Tuning an antibody Fv against a bacterial endonuclease domain protein

The target is an endonuclease domain-containing protein from Alphaproteobacteria: MRAPDFIRDRAKQLRHGMTLAERLLWIMLRRNARGMHFRRQHPVGPFILDFYCAEARLCIEIDGPVHDEADRIGRDLRRSAWLEKEGIRILRFTPAEVEFRPAYVLATITQATTGS

The starting Fv, with VH and VL each numbered sequentially: VH: EVQLVQSGAEVKKPGSSVKVSCKASGGDFKFAAISWVRQAPGQGLEWMGAILLVFDEINYAQKFQGRVTITADESTSTAYMELSSLRSEDTAVYYCAREDDDTISLAYWGQGTLVTVSS VL: NFMLTQPHSVSESPGKTVTISCTRSSGSIGDDYVQWYQQRPGSAPTTVIYENKERPSGVPDRFSGSIDSSSNSASLTISGLKTEDEADYYCQSSDSILGVAVFGGGTKLTVL

Co-folded model of the target and the binder:
Amino acid sequence: MRAPDFIRDRAKQLRHGMTLAERLLWIMLRRNARGMHFRRQHPVGPFILDFYCAEARLCIEIDGPVHDEADRIGRDLRRSAWLEKEGIRILRFTPAEVEFRPAYVLATITQATTGS
Amino acid sequence: EVQLVQSGAEVKKPGSSVKVSCKASGGDFKFAAISWVRQAPGQGLEWMGAILLVFDEINYAQKFQGRVTITADESTSTAYMELSSLRSEDTAVYYCAREDDDTISLAYWGQGTLVTVSS
Amino acid sequence: NFMLTQPHSVSESPGKTVTISCTRSSGSIGDDYVQWYQQRPGSAPTTVIYENKERPSGVPDRFSGSIDSSSNSASLTISGLKTEDEADYYCQSSDSILGVAVFGGGTKLTVL
């Protein structure tokens, strides 16, 4: 799936900044690949995915604090529907899970990439 | 601008130990693996071990297990490699090397520390 | 653990293409990323390829990397060879189960 040029350019900009949870998750993913190769801030269609593995068609997202806005909720539903239609699975973690439960996070991702 | 500066050359006798330091500046010391790699004269690169402080992870190559100790001091951003029971075959240049922030490649290398083991 | 085997030396003329192989002794070459380093005499190594095929900024596009599952190997290809490419080249991968890095034995490239 090829993102528009404008989206690809934005993804490159975002890859230069990371939260703590994103940084920790990236370290875990790049060191424990086992044939599954994740990209971060990866453009797919109209969206930029936090972490994406094409081999497993798996997106991993870190959810920040939620401040409910109808527009944001609507965009999240459209994003999830679009990804599901494209056969891309989404696995979500909170920052706290990544920071304080890294073994759980890694085990969950590993299970998802092996098709269990 | 990550930079790695190592301690100076050493001459050691067989049976003794050497401890080489590697001071990092730039980047975030806790979040990157620091590897130790040696190179004997005219020989190839040999990975000895690595430390990654954020996960309290230390790993050693099997060849050096039991003789090498890798430590780090976060407050001074300094990694250390100590090799014990030195033999003449341990004469080499010892490098520290740090992973890139975004990849697993060893992107930053110290200047190397020559350790000569002779009687 | 596994070993990475490289030819001891290769040579080729300026302007030509050379390929340096790196064969993995056990497990799959595709299980773990392969890096390639260039080392000139008296200097620390520098990265020319990471993650099998990616080039760091500043490395010319005449350097390319690939992996081949059928031969269980990685390759560094240098096209348009220049005399400045004369150096030692090392492949490196990881044993992700043991958490260790593995270097190939190194290849001396001579540009004649």
């Amino acid at each position: 799936m090829r993102a528009p040029d404008f989206i690809r350019d934005r993804a490159k900009q975002l890859r230069h900044g990371m939260t703590l949870a994103e940084r920790l998750l990236w370290i875990m993913l790049r060191r424990n690949a086992r044939g599954m190769h994740f990209r971060r801030q990866h453009p797919v269609g109209p969206f930029i995915l936090d972490f994406y593995c094409a081999e497993a068609r798996l997106c991993i997202e870190i959810d920040g604090p939620v401040h409910d806005e109808a527009d944001r909720i609507g965009r999240d539903l459209r994003r999830s529907a679009w990804l599901e239609k494209e056969g891309i699975r989404i696995l979500r973690f909170t920052p706290a899970e990544v920071e304080f439960r890294p073994a759980y996070v890694l085990a969950t991702i590993t299970q998802a990439t092996t098709g269990s | 601008e990550v930079q790695l500066v190592q301690s100076g050359a050493e001459v050691k006798k067989p049976g003794s130990s050497v401890k080489v330091s590697c001071k990092a500046s730039g980047g975030d010391f806790k979040f990157a693996a620091i590897s130790w790699v040696r190179q004997a004269p005219g020989q190839g690169l040999e990975w000895m071990g690595a430390i990654l402080l954020v996960f309290d992870e230390i790993n050693y190559a099997q060849k050096f297990q039991g003789r090498v100790t890798i430590t780090a001091d976060e407050s001074t951003s300094t990694a250390y490699m100590e090799l014990s029971s030195l033999r003449s075959e341990d004469t080499a240049v010892y490098y520290c090397a740090r992973e890139d922030d975004d990849t697993i490649s060893l992107a930053y290398w110290g200047q190397g520390t020559l350790v000569t083991v002779s009687s | 653990n596994f070993m990475l085997t490289q030819p001891h030396s290769v040579s080729e003329s300026p302007g030509k293409t050379v390929t340096i192989s790196c064969t993995r002794s056990s497990g799959s070459i595709g299980d773990d990323y392969v890096q390639w380093y260039q080392q000139r005499p008296g200097s620390a190594p520098t990265t020319v390829i990471y993650e099998n095929k990616e080039r760091p900024s500043g490395v010319p596009d005449r350097f390319s990397g690939s992996i081949d599952s059928s031969s269980n190997s990685a390759s560094l290809t240098i096209s348009g060879l220049k005399t400045e490419d004369e150096a030692d080249y090392y492949c490196q991968s990881s044993d992700s189960i043991l958490g260790v890095a593995v270097f190939g034995g190194g290849t001396k490239l001579t540009v004649l």

Nothing here is measured experimentally; all structures and binding effects are computational predictions.

Round 1 changes VH Asp28 to Glu, VH Phe31 to Leu and VL Asp32 to Gly, and the prediction is strongly unfavorable. Originally, VH Phe31 rests on target Leu20, Arg23 and Ile27, while the two aspartates pair with target Arg23 and Arg34. The mutant cannot be placed reliably, so blaming the missing ring or charge is conjecture.

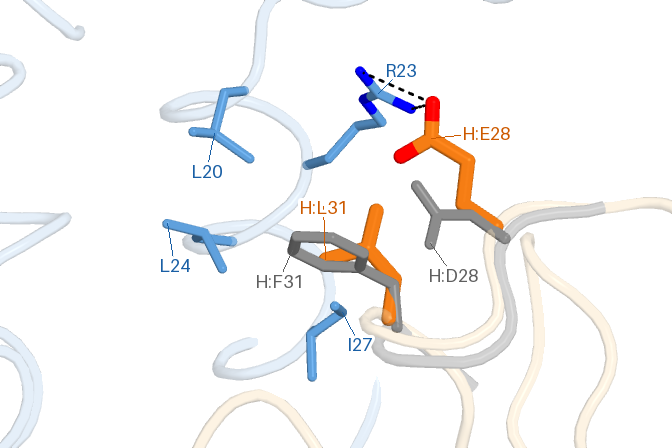
VH Phe31 to Leu and Asp28 to Glu, with old side chains gray, new ones orange, and target Leu20, Arg23, Leu24 and Ile27 blue. Only one of the repeated predictions is pictured each time, with dashes for its possible hydrogen bonds; a bond that most other predictions lack is treated as absent in the text.

In round 2, the predicted effect of VH Asp28 to Gln and VL Asp31 to Gln is that binding stays about the same. Salt bridges to target Arg23 and Arg34 disappear, but VL Gln31 still lies against Arg34 and adds a backbone hydrogen bond to it. Neither charge seems essential. The starting design remains the current lead.

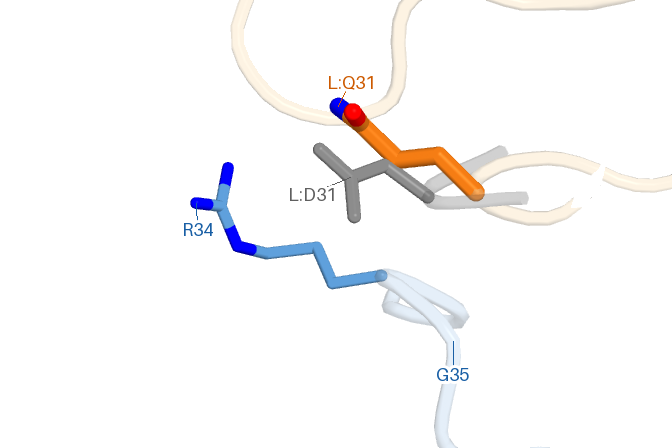
VL Asp31 to Gln beside target Arg34 and Gly35.

Following VH Asp102 to Tyr, VL Glu51 to Lys and VL Ile97 to Trp in round 3, the Fv is predicted to bind more weakly. The replaced acids form salt bridges with target Arg40 and Arg39, and lysine could repel the latter. With no dependable model of this complex, the cause stays uncertain.

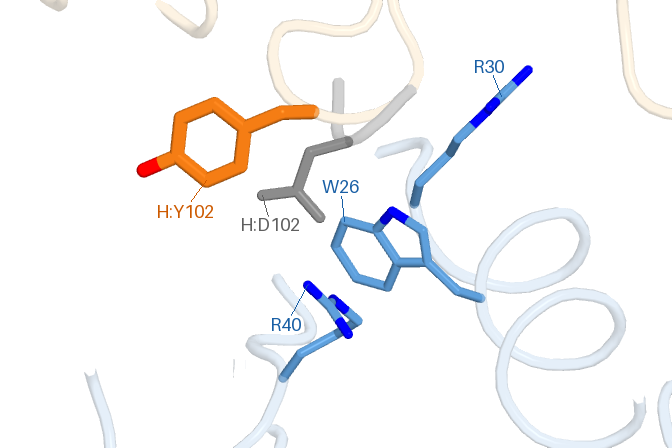
VH Asp102 to Tyr with target Trp26, Arg30 and Arg40.

The round 4 mutant, with VH Phe55 to Val, Glu57 to Asp and Glu99 to Asp, is expected to bind less avidly than the current lead. Valine loses the phenylalanine's hold on a hydrophobic patch of target helix, formed by Leu24, Ile27 and Met28. VH Asp57 still pairs with target Arg31, but VH Asp99 gives up salt bridges to Arg30 and Arg31. Shorter reach plausibly explains both losses.

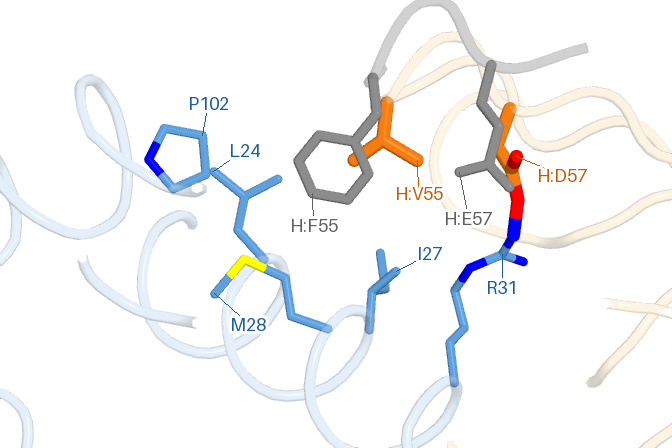
VH Phe55 to Val and Glu57 to Asp near target Leu24, Ile27, Met28 and Arg31.

With VH Asp56 to Ala, VL Asp31 to Leu and VL Ile97 to Ser in round 5, predicted affinity rises. VL Leu31 drops the salt bridge to target Arg34 but still leans on it and gains a backbone hydrogen bond, while VL Ser97 only grazes it. VH position 56 has no lasting contact either way, and VH Ile104 newly meets target Arg31. Credit cannot be divided, and all three changes enter the current lead.

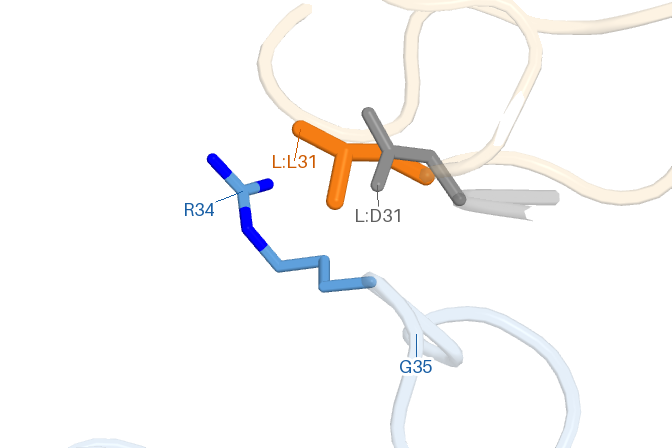
VL Asp31 to Leu beside target Arg34 and Gly35.

Round 6 changes VL Leu31 to Ala and Ser97 to Ile, and the prediction is unfavorable. Alanine keeps the backbone hydrogen bonds to target Arg34 and Gly35 but no longer packs against Arg34, and isoleucine fails to recover its earlier contact there. Backbone bonding alone may not be enough.

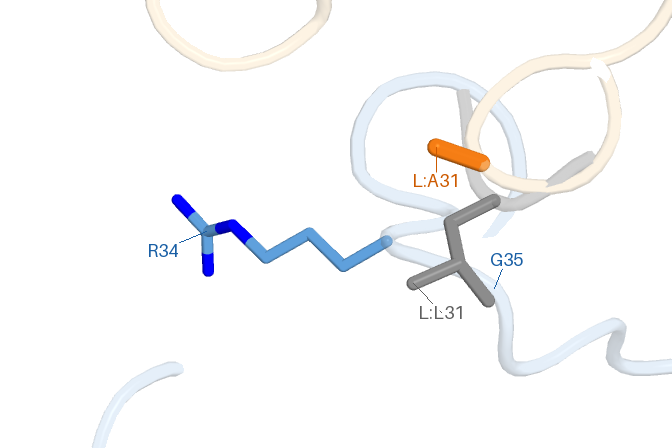
VL Leu31 to Ala beside target Arg34 and Gly35.

In round 7, the predicted effect of VH Phe55 to Leu, Asp100 to Glu and Asp101 to Trp is much weaker binding. Leucine holds only Met28 of the target's hydrophobic patch, and the tryptophan's new contacts with target Met18 and Arg23 do not rescue the design. As in round 4, a broad aromatic ring appears to cover the patch better.

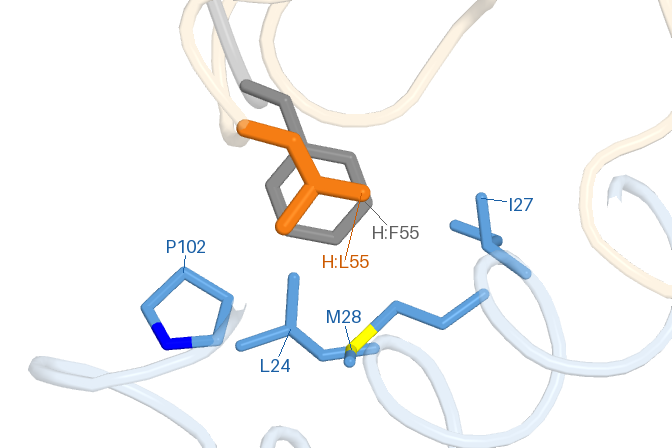
VH Phe55 to Leu near target Leu24, Ile27 and Met28.

Following VL Leu98 to Ile and Gly99 to His in round 8, the Fv is predicted to bind more strongly. Neither old CDR-L3 residue engages the target consistently, nor does the isoleucine. Histidine, whose ring can donate and accept hydrogen bonds, bonds to target Asn32 and the backbone of Arg31, making it the likelier contributor. Both changes join the current lead.

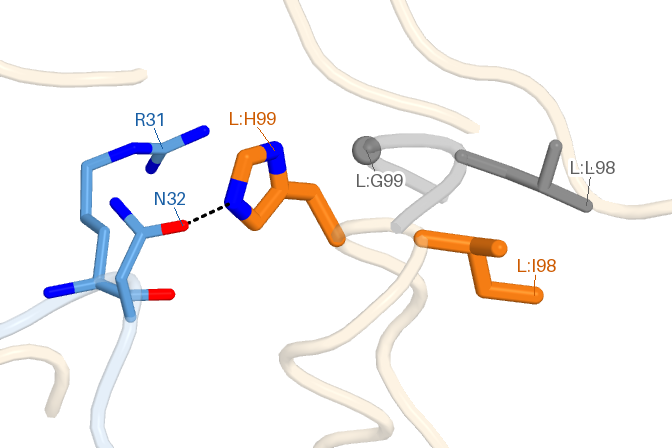
VL Gly99 to His and Leu98 to Ile near target Arg31 and Asn32.

The round 9 mutant, with VH Leu53 to Pro, VH Glu57 to Gln and VL Leu31 to Ala, is expected to bind less avidly than the current lead. Neutral glutamine forfeits the salt bridge to target Arg31, and alanine again loses the packing against target Arg34. The proline stays clear of the target, while VL His99 loses its bond to target Asn32.

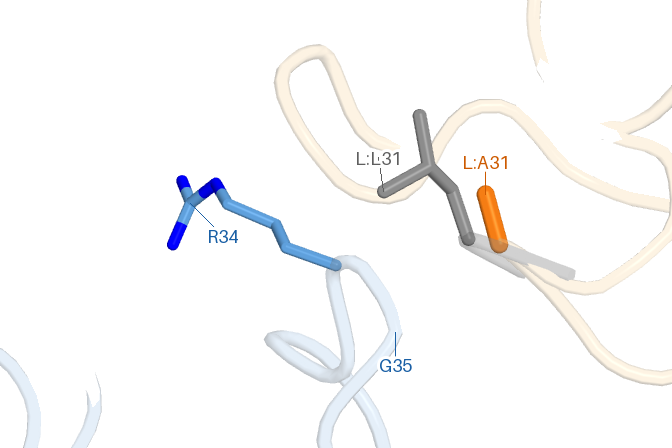
VL Leu31 to Ala with target Arg34 and Gly35.

With VH Asp28 to Gln, Asp102 to Gln and Thr103 to Tyr in round 10, predicted affinity falls. The glutamines make hydrogen bonds, but the salt bridges to target Arg23 and Arg40 are gone, as is the one between VH Glu99 and target Arg31. Since round 2 tolerates VH Gln28, suspicion falls on the two CDR-H3 changes.

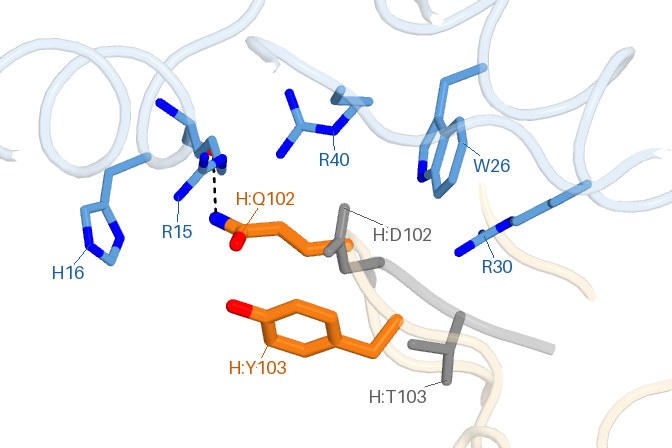
VH Asp102 to Gln and Thr103 to Tyr near target Arg15, Trp26, Arg30 and Arg40.

Round 11 changes VH Asp100 to Ser and VL His99 to Asp, and the computed effect is unfavorable. VH position 100 only brushes target Arg30 in either form. The new aspartate loses the histidine's hydrogen bonds to target Arg31 and Asn32, which is probably the larger cost.

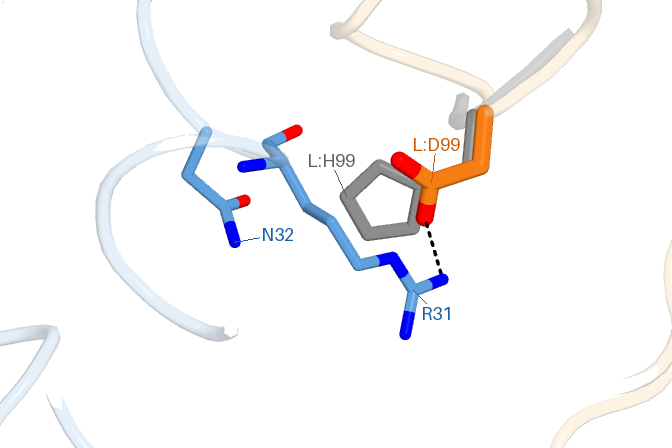
VL His99 to Asp beside target Arg31 and Asn32.

In round 12, the predicted effect of VH Thr103 to Asp, VL Leu31 to Asn and VL Ser96 to Val is that binding gets weaker. Asparagine lacks the leucine's packing against target Arg34. Valine does meet that arginine, but loses the serine's bond to its backbone and its contact with target Asn32. VH position 103 remains peripheral, so the VL changes look more responsible.

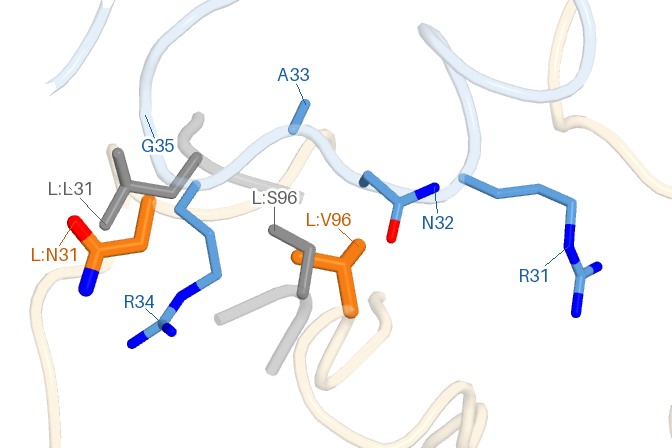
VL Ser96 to Val and Leu31 to Asn near target Asn32, Arg34 and Gly35.

Following VH Ala33 to Ser, VH Asp100 to Ser and VL His99 to Asp in round 13, the Fv is predicted to bind more weakly. VH Ser33 loses a faint touch on target Arg31, and VH Ser100 gains a backbone hydrogen bond to target Arg30. As in round 11, the histidine's bonds vanish, again suggesting that they matter.

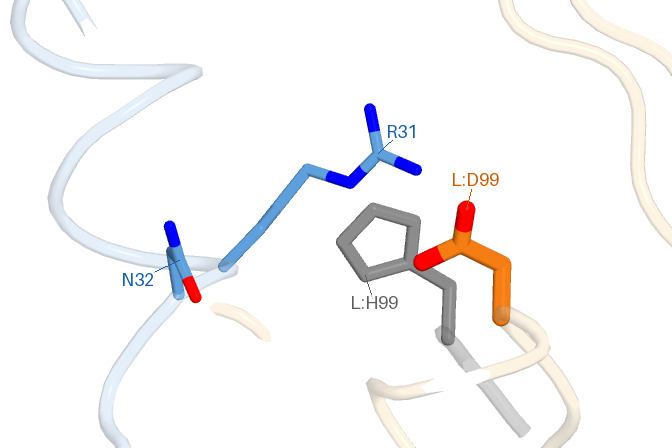
VL His99 to Asp with target Arg31 and Asn32.

The round 14 mutant, with VH Thr103 to Asn, VH Ile104 to Leu and VL Gly30 to Arg, is expected to bind more avidly than the current lead. The VH residues meet target Arg30 much as before. VL Arg30 gains a hydrogen bond to target His37, but through its backbone, so the contacts do not reveal what its side chain adds. All three changes carry forward.

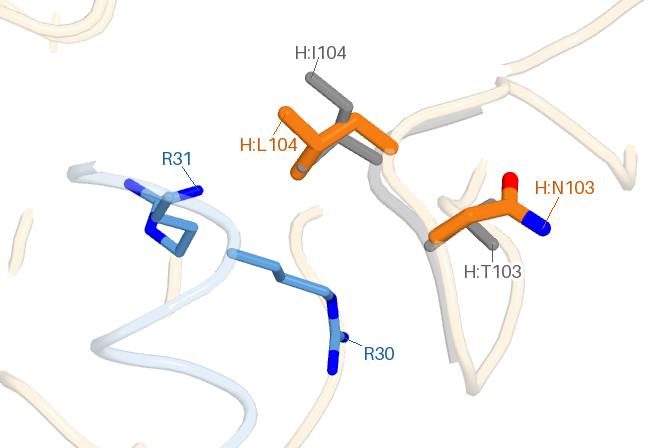
VH Ile104 to Leu and Thr103 to Asn near target Arg30 and Arg31, with the old binder laid onto the new pose.

With VH Gly27 to Arg, VL Tyr33 to Ser and VL His99 to Glu in round 15, predicted affinity falls sharply. The arginine finds no stable partner, and serine loses most of the tyrosine's contact with target His37. Glutamate trades the histidine's hydrogen bonds for a salt bridge to target Arg31. Matching a charge apparently cannot offset these losses.

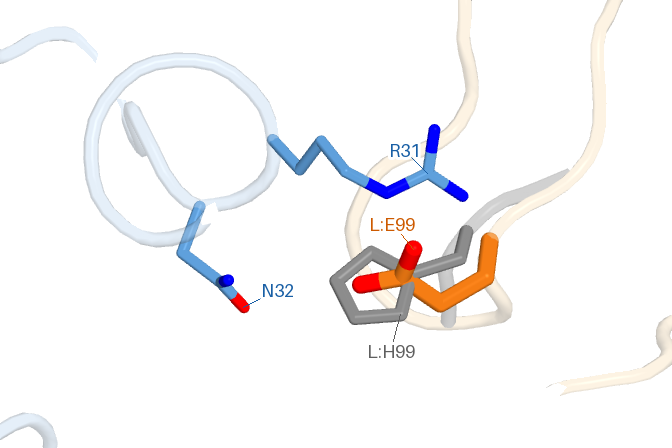
VL His99 to Glu beside target Arg31 and Asn32.

Round 16 changes VL Leu31 to Trp and Ser96 to Trp, and the prediction is strongly unfavorable. VL Trp31 keeps the backbone bond to target Gly35 and rests on Arg34, which the current lead's leucine no longer does. VL Trp96 loses the serine's contacts with target Asn32 and Arg34, suggesting too much bulk beside this loop.

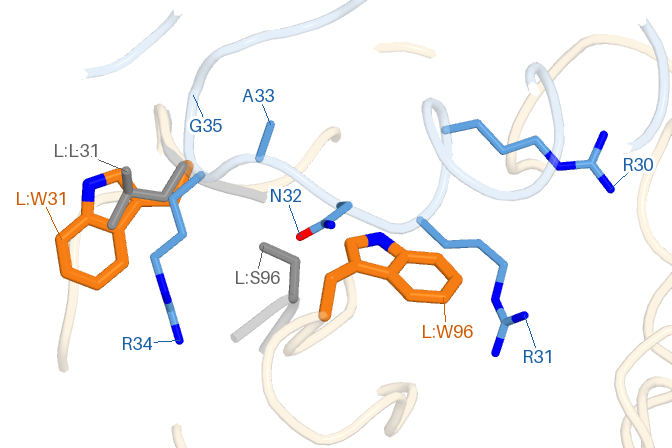
VL Leu31 to Trp and Ser96 to Trp along target Arg30 through Gly35.

In round 17, the predicted effect of VH Asp28 to Glu, VH Glu57 to Asp and VL Ser96 to Ala is that binding gets neither noticeably stronger nor weaker. The acids keep their salt bridges to target Arg23 and Arg31. Alanine loses the bond to target Arg34 but stays against Asn32, so small size may matter more than the hydroxyl. The current lead stands.

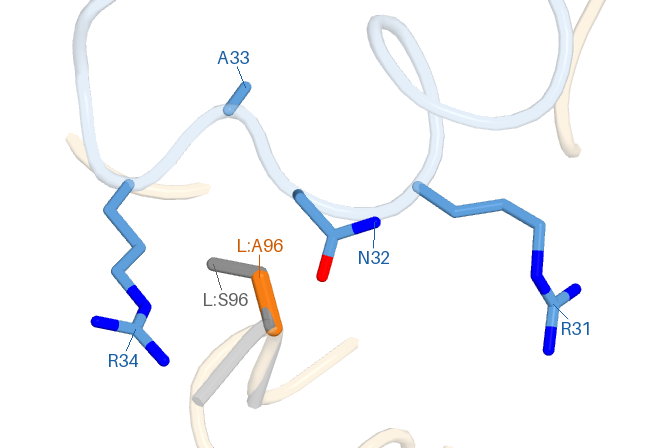
VL Ser96 to Ala near target Arg31, Asn32, Ala33 and Arg34.

The best design comes from round 14 and includes the changes from rounds 5 and 8. It is predicted to bind far better than the start, with moderate confidence in its modelled interface: VH: EVQLVQSGAEVKKPGSSVKVSCKASGGDFKFAAISWVRQAPGQGLEWMGAILLVFAEINYAQKFQGRVTITADESTSTAYMELSSLRSEDTAVYYCAREDDDNLSLAYWGQGTLVTVSS VL: NFMLTQPHSVSESPGKTVTISCTRSSGSIRLDYVQWYQQRPGSAPTTVIYENKERPSGVPDRFSGSIDSSSNSASLTISGLKTEDEADYYCQSSDSSIHVAVFGGGTKLTVL

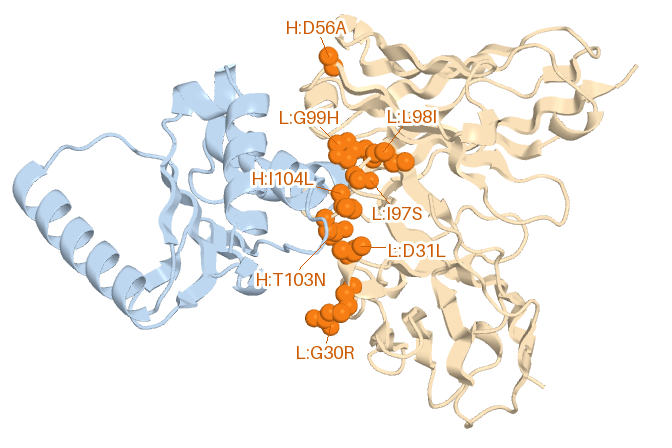
The final complex, with the target pale blue, the binder pale orange and side chains that differ from the start as orange spheres.

Against this target's helix, the predictions favor aromatic rings at VH Phe31 and Phe55, and aliphatic side chains at VH Leu52 and Leu104 beside target Arg31 and Arg30. They also favor acids at VH positions 57, 99 and 102, facing target Arg31 and Arg40, while the acid at VH position 28 looks negotiable.

Along the target's loop from Asn32 to His37, they favor backbone hydrogen bonds from VL Arg30 and Leu31, the ring of VL Tyr33, a small residue at VL position 96 and a hydrogen-bonding histidine at VL position 99. Designs fare worse when they shrink the aromatics, put Ala or Asn at VL position 31, enlarge VL Ser96 or replace VL His99 with an acid, despite the target's many arginines. Because every round combines changes, each of these preferences remains an inference.